# Fitting a nanobody to a WYL domain protein

How does a binder cover a surface where aromatic rings and aliphatic side chains lie among charged groups? Nonpolar groups favor burial, while charges and hydroxyls give up water readily only when offered another partner. This site on a WYL domain-containing protein from Bacteroidota poses both problems across its strands and loops. The structures and binding effects below are computed, so treat them as plausible estimates rather than measurements.

Target sequence: MNDIIIEAIENRKILSFFYKEHYRVVEPHTFGIVSKGNENLSGFQIDGTSESIVVPDWGLFTIDKMVGLKILNESFVETRPNYTKGDSRMVEIYKEL

Starting nanobody (VHH): QVQLQESGGGLVQAGGSLRLSCTTSGFTGSIYVLSWFRQAPGEEREFVGAIDYRRDFLYYADSVKGRFTISRDNAKNTFYLQMNSLKTEDTAVYYCAADVRYPGEPRSERYWGQGTQVTVSS

The two are predicted to dock like this:
Amino acid sequence: MNDIIIEAIENRKILSFFYKEHYRVVEPHTFGIVSKGNENLSGFQIDGTSESIVVPDWGLFTIDKMVGLKILNESFVETRPNYTKGDSRMVEIYKEL
Amino acid sequence: QVQLQESGGGLVQAGGSLRLSCTTSGFTGSIYVLSWFRQAPGEEREFVGAIDYRRDFLYYADSVKGRFTISRDNAKNTFYLQMNSLKTEDTAVYYCAADVRYPGEPRSERYWGQGTQVTVSS
Repeated sequence: MNDIIIEAIENRKILSFFYKEHYRVVEPHTFGIVSKGNENLSGFQIDGTSESIVVPDWGLFTIDKMVGLKILNESFVETRPNYTKGDSRMVEIYKEL
Repeated sequence: QVQLQESGGGLVQAGGSLRLSCTTSGFTGSIYVLSWFRQAPGEEREFVGAIDYRRDFLYYADSVKGRFTISRDNAKNTFYLQMNSLKTEDTAVYYCAADVRYPGEPRSERYWGQGTQVTVSS
């Protein structure tokens, strides 16, 4: 699982998955561990639905809750507004843009 | 009127097969994802599988991967779930759902069917 996310960040590839019953298309920015020990992806959701945000917007996704994670052939170039390296929500960052 | 109607549910013995259908009608927006979910009594609704209509990608939950197959017939506006090697754990009400984008709308809309019962006996 983690290899796909790291590859997507390294190559600026778009990810798709289901999360909390919603289809998500996400530009992955930061992958790491939060203080509770869970692995999380901070990414910008560009398509799909969400109950908590108005797409497109930032999301924080717990890796264990992703279903059907795929790396798409689609790419992105630039980081999204409000992206910050060294995301302070994470105690350890595995990969970031 | 936007409608999703499931059919094909029933009683089947473990190891058997069923094919569920979901027929869509009345959508003026773009359906871009069709999904199957299921819910057993006293449990949370669980994702089963889906198709991304624009990319033709298929998604399956780990619990059904290799046993369930999603397909579609665009001419009939019908979306299928072929369920093989059924287990008693597959007993649930199965729902289809559509994610729809309307021109000029800031959010996608999710529509649900009414569900069809699948019962797998040992």

Numbering runs sequentially along each chain, not by an antibody scheme. Every substitution is in the binder, and each candidate is compared with its parent sequence, the best design up to that point.

## 1. R55I

Q: R55 in CDR2 lies against target L72 and forms a salt bridge with target E74. Is predicted binding lower or higher after R55I?

A: Far lower. The candidate has no reliable placement on the target. Isoleucine keeps hydrocarbon bulk, but probably lacks the reach and charge that E74 calls for.

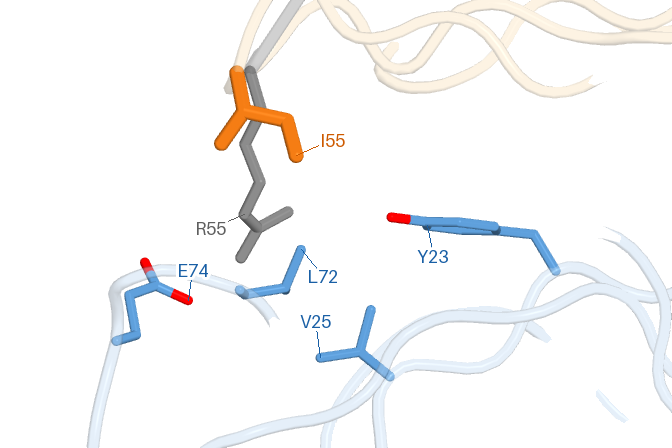
R55I is shown with the old side chain gray, the new one orange, and target Y23, V25, L72 and E74 blue. These views use one predicted model apiece and draw its polar contacts as dashes; the text goes by what most predictions agree on, which may be fewer bonds.

## 2. F57I

Q: F57 in CDR2 rests on target K70 and L72. True or false: the F57I candidate and its parent are predicted to bind about equally?

A: False; the candidate is predicted to bind better and becomes the parent sequence. I57 touches only K70, while binder S35 and F37 gain contact with target F18 and binder R55 packs against target E74. Binder Y59 loses target G68. A smaller side chain may let the surrounding surface settle closer.

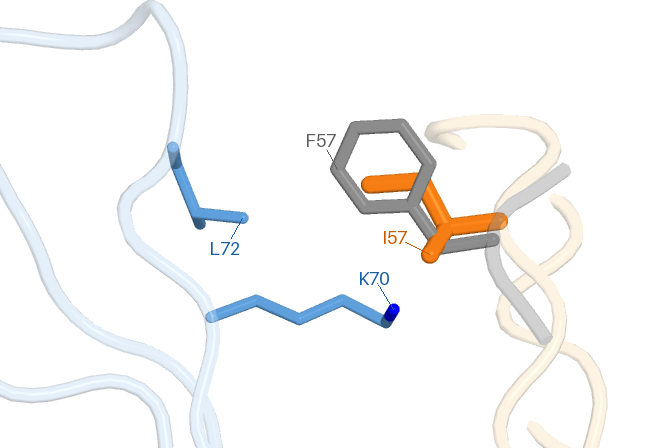
F57I is shown beside target K70 and L72.

## 3. Y59R

Q: Y59 in CDR2 hydrogen-bonds to target S16 and Y23, and packs against both as well as F18 and K70. For predicted binding, is Y59R an upgrade or a downgrade?

A: A large downgrade, with no convincing bound arrangement. Arginine probably cannot replace the ring's fit among the target's aromatics, and it brings positive charge near K70.

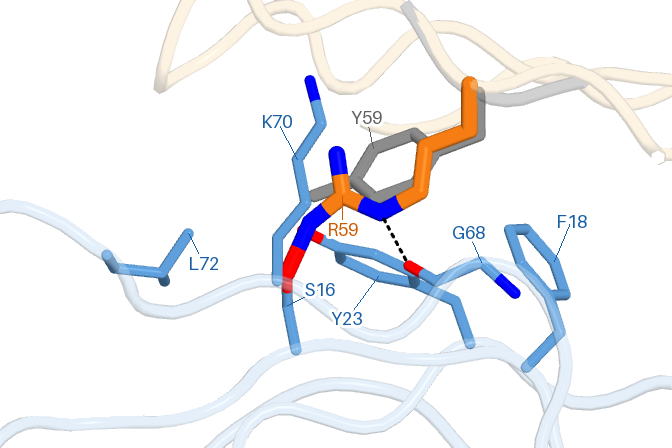
Y59R is shown with target S16, F18, Y23 and K70.

## 4. E109Q

Q: E109 in CDR3 only grazes target T49. Is modelled binding lower or higher after E109Q?

A: Neither; it is essentially the same, and the parent stays. Q109 grazes T49 too, suggesting that the negative charge matters little here.

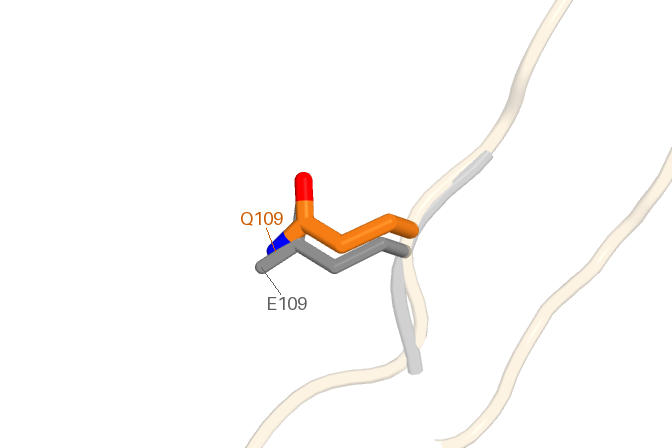
E109Q is shown with no target residue close enough to draw.

## 5. R55V

Q: Binder R55 now lies along target V25, L72 and E74, keeping its salt bridge. True or false: R55V leaves predicted binding about equal?

A: False; predicted binding is far worse, and no dependable complex emerges. Like isoleucine, valine is branched and uncharged, so losing the pairing with E74 is again a likely cause.

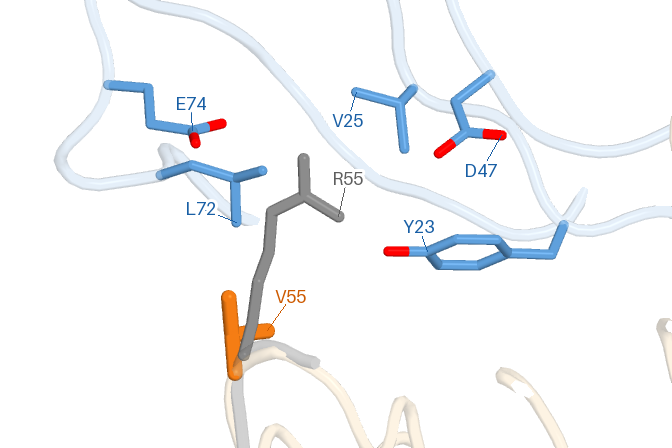
R55V is shown with target V25, L72 and E74.

## 6. G29S

Q: G29 in CDR1 makes no consistent target contact. Is G29S an upgrade or a downgrade for predicted binding?

A: Neither; it is a sideways move, and the parent stays. S29 also finds no partner. Binder S35 loses target F18 and binder W112 loses target E21, apparently at little cost.

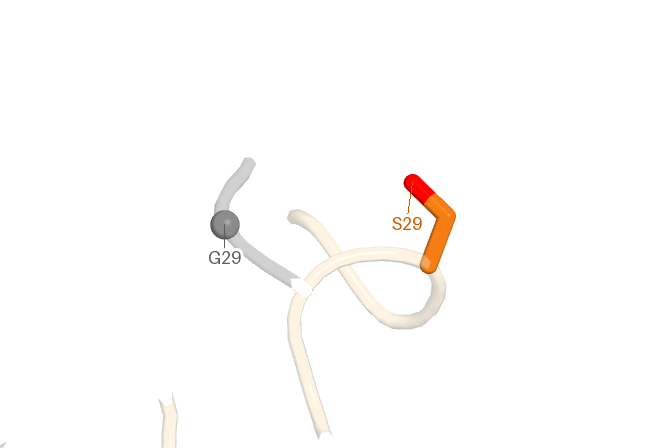
G29S is shown with the old binder laid onto the new pose and no target residue near enough to draw.

## 7. Y59H, R107V and S108N

Q: Binder Y59 engages target S16, F18, Y23 and K70. In CDR3, R107 rests on target V54, and S108 skims target D47, G48 and T49. Is predicted binding lower or higher after Y59H, R107V and S108N together?

A: Lower. H59 keeps the S16 hydrogen bond and adds one to the backbone of target G68, but loses F18 packing and the Y23 hydrogen bond. V107 only brushes target V54 and V55, while N108 hydrogen-bonds to D47. The smaller ring at 59 is a plausible cause, though the three effects cannot be separated.

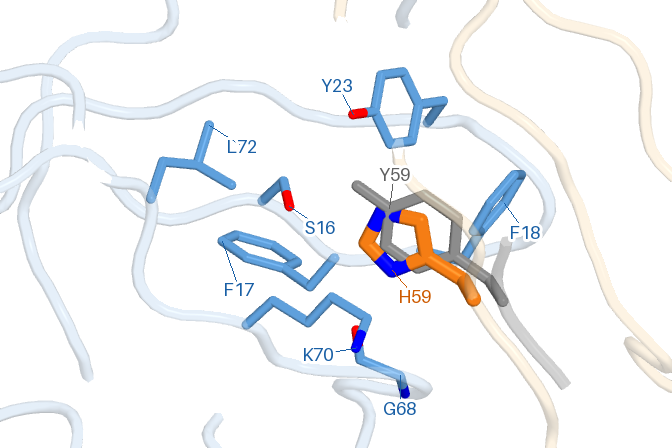
Y59H is shown with target S16, F18, Y23, G68 and K70.

## 8. R101L

Q: R101 in CDR3 forms a salt bridge with target D47. True or false: the R101L candidate and its parent are expected to bind about equally?

A: True, and the parent stays. L101 has no lasting target contact. The bridge may be dispensable because binder R54 also pairs with D47.

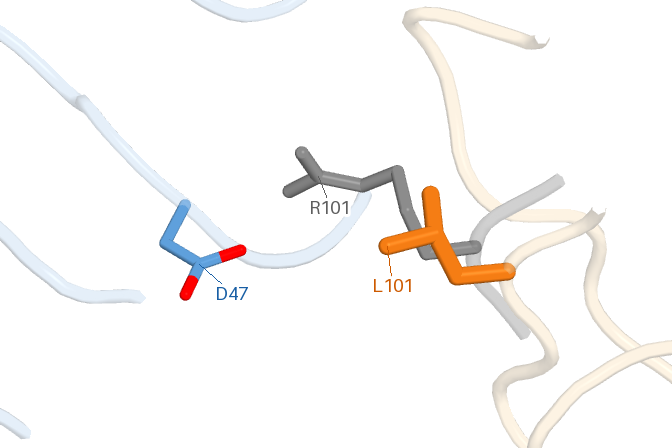
R101L is shown beside target D47.

## 9. R55N

Q: Binder R55 spans target V25 and L72 and pairs with E74. For modelled binding, is R55N an upgrade or a downgrade?

A: A downgrade. A complex is still predicted, with a new backbone hydrogen bond from binder L58 to target K70, but N55 holds no steady contact. Polarity alone seems a poor replacement for arginine's length and charge.

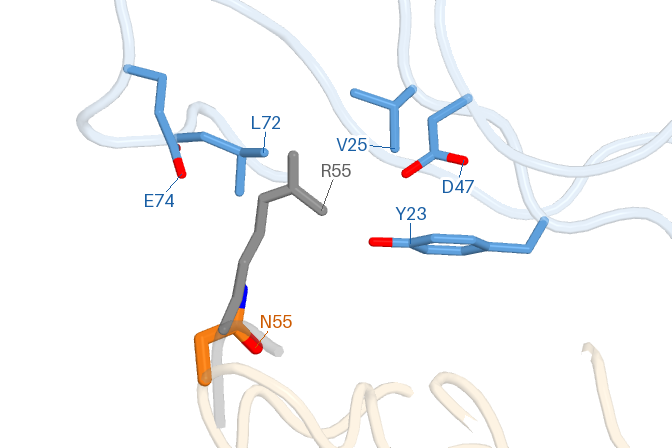
R55N is shown with target V25, L72 and E74.

## 10. R54G, S108N and E109R

Q: R54 in CDR2 forms a salt bridge with target D47. Binder S108 skims target D47, G48 and T49, and binder E109 grazes T49. Is predicted binding lower or higher after R54G, S108N and E109R?

A: Essentially the same, so none is kept. G54 and R109 make no stable contacts, while N108 hydrogen-bonds to the G48 backbone and binder Y32 packs against G48. These gains may offset the lost bridge.

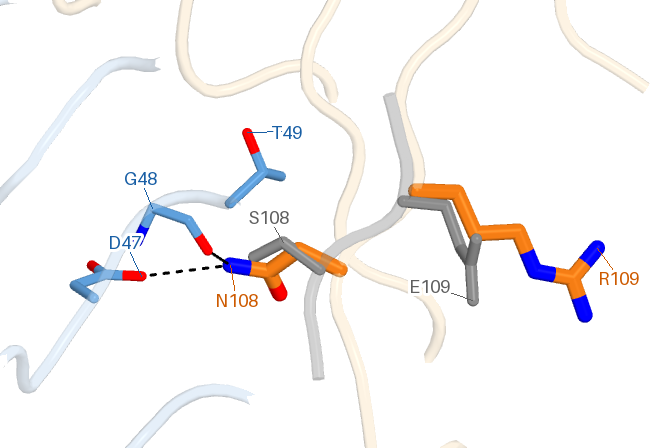
S108N and E109R are shown with target D47, G48 and T49.

## 11. R54K

Q: Binder R54 pairs with target D47. True or false: the R54K candidate is predicted to bind about as well as its parent?

A: False; it is predicted to bind worse. K54 keeps the charge but loses the bridge. Binder S35 and F37 also lose target F18, and binder R55 loses its packing against target E74. Since the candidate containing G54 holds level without this bridge, the cost may reflect a wider shift or the absence of compensating contacts.

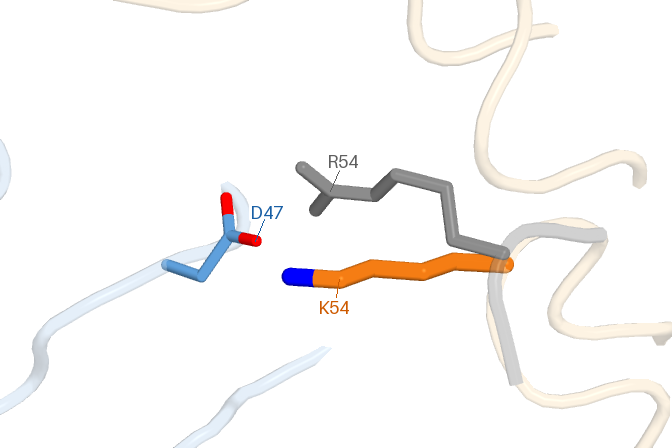
R54K is shown beside target D47.

## 12. R55D

Q: Binder R55 contacts target V25 and L72 and balances the charge of E74. Is R55D a predicted upgrade or downgrade for binding?

A: A large downgrade, leaving the binder without a trustworthy placement. Aspartate is short and negative, so it probably gives up the packing and repels E74.

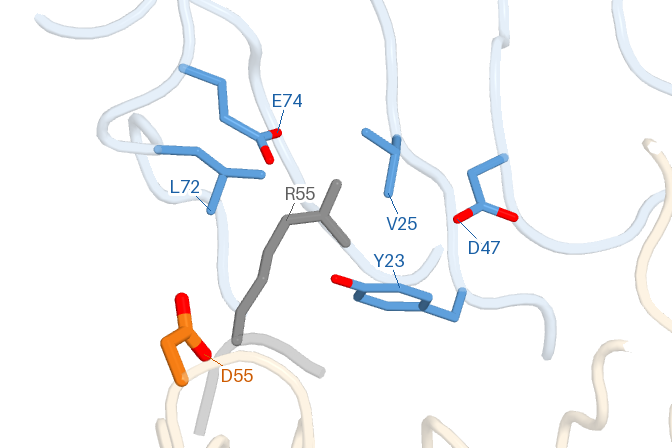
R55D is shown with target V25, D47, L72 and E74.

## 13. R110L

Q: R110 in CDR3 hydrogen-bonds to the backbone of target E21. Is computed binding lower or higher after R110L?

A: Higher, and R110L joins F57I in the parent sequence. L110 packs against target H22 and T49, and binder Y59 regains target G68. Leucine may suit the ring and methyl group here better than a charged side chain that is costly to strip of water.

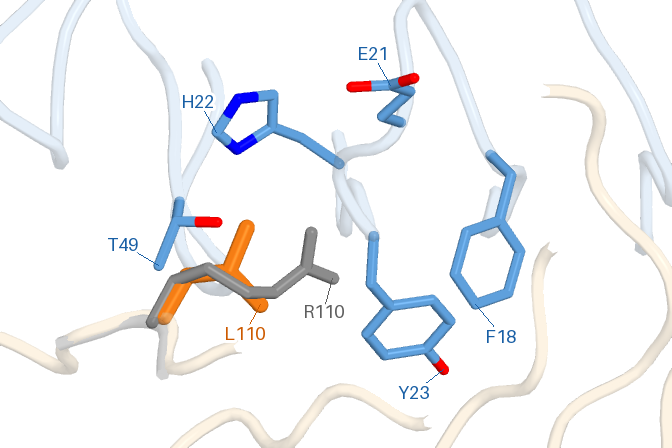
R110L is shown with target E21, H22 and T49.

## 14. G29S, Y53L and D99V

Q: G29 in CDR1 and Y53 in CDR2 have no regular target contacts, while D99 in CDR3 lightly touches target Y23, G48 and T49. True or false: G29S, Y53L and D99V together leave predicted binding about equal?

A: False; predicted binding is better, and all three are carried forward. S29 and L53 remain without partners, V99 just brushes T49, and binder L110 loses its T49 packing. The contacts do not explain the gain. Removing a partly buried charge at 99 might help, but that substitution is not tested alone.

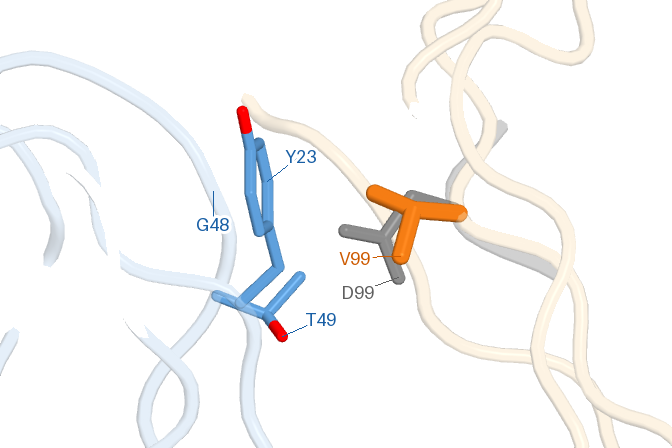
D99V is shown with target Y23, G48 and T49.

## 15. D52V, V99Y and E109L

Q: D52 in CDR2 hydrogen-bonds to target Y23 and packs against it, while binder V99 and E109 graze target T49. For predicted binding, is combining D52V, V99Y and E109L an upgrade or a downgrade?

A: A large downgrade. Y99 packs against target F18, H22, Y23 and T49 and hydrogen-bonds to the target backbone, while L109 still grazes T49. However, V52 touches Y23 without a hydrogen bond, and binder Y59 loses its hold on Y23. Either the missing carboxylate or crowding by Y99 could outweigh the added contacts.

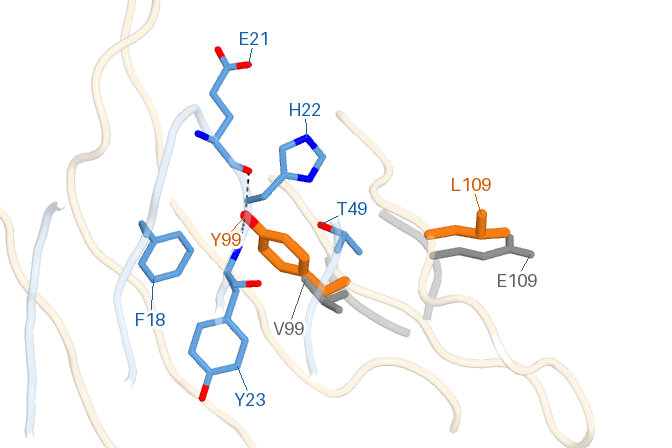
V99Y and E109L are shown with target F18, E21, H22, Y23 and T49.

## 16. D52T

Q: Binder D52 holds target Y23 through packing and a hydrogen bond. Is predicted binding lower or higher after D52T?

A: Far lower. T52 still touches Y23, but neither it nor binder Y59 hydrogen-bonds to that residue, and binder F37 loses target F18. Aspartate probably accepts a bond from the tyrosine hydroxyl in a way that threonine and valine cannot match.

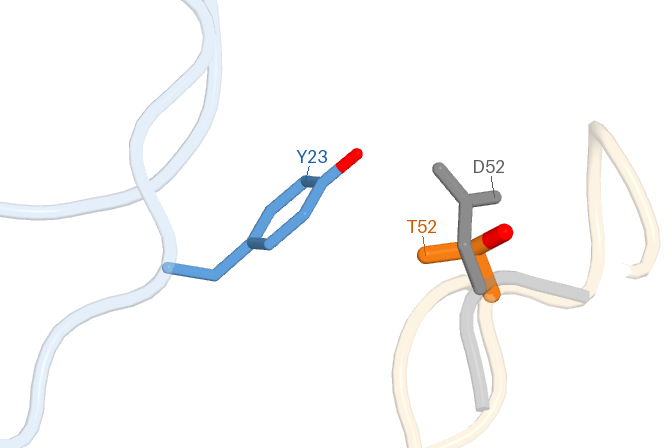
D52T is shown beside target Y23.

## 17. L34A, I57L and E109R

Q: L34 in CDR1 has no persistent target contact, binder I57 rests on target K70, and binder E109 grazes target T49. True or false: a candidate with L34A, I57L and E109R is predicted to bind about as well as its parent?

A: True, and the parent stays. A34 has no partner, L57 skims target K70 and L72, and R109 grazes T49. Binder Y59 loses its hydrogen bond to target Y23, but binder R55 gains one, and binder L58 forms a backbone hydrogen bond with K70. The gains and losses may roughly cancel.

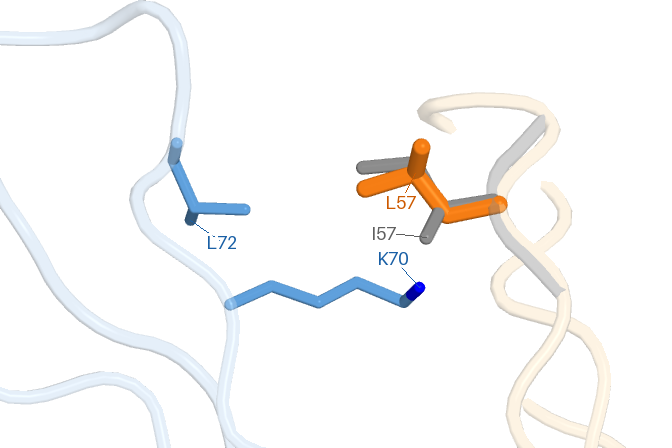
I57L is shown beside target K70 and L72.

## What this target wants from a binder

Candidate 14 is the best overall, with far better predicted binding than the start and a confidently modelled interface. It carries G29S, Y53L, F57I, D99V and R110L.

Final sequence: QVQLQESGGGLVQAGGSLRLSCTTSGFTSSIYVLSWFRQAPGEEREFVGAIDLRRDILYYADSVKGRFTISRDNAKNTFYLQMNSLKTEDTAVYYCAAVVRYPGEPRSELYWGQGTQVTVSS

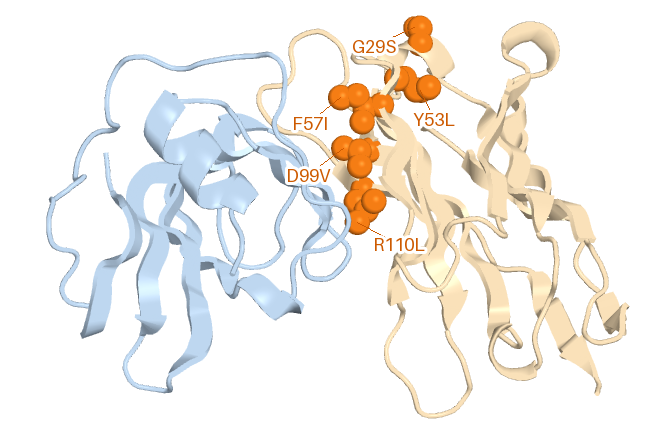
The final complex is shown with the target pale blue, the binder pale orange, and side chains that differ from the start as orange spheres.

The predictions favor an interface anchored by CDR2: aspartate at 52 to hydrogen-bond with target Y23, arginine at 55 to cross target L72 and pair with E74, and tyrosine at 59 to combine ring packing with hydrogen bonds to target S16 and Y23. Binder F37, F47 and A50 cover target F18, and binder R45 pairs with target E21, although no candidate varies these positions.

Around that core, the predictions prefer isoleucine to phenylalanine at binder position 57, leucine to arginine at 110, and arginine to lysine at 54. S29, L53 and V99 are supported only as a group, while positions 101 and 109 appear tolerant. The changes to avoid are short, uncharged or acidic replacements at 55, arginine at 59, and anything at 52 that gives up the hydrogen bond to target Y23.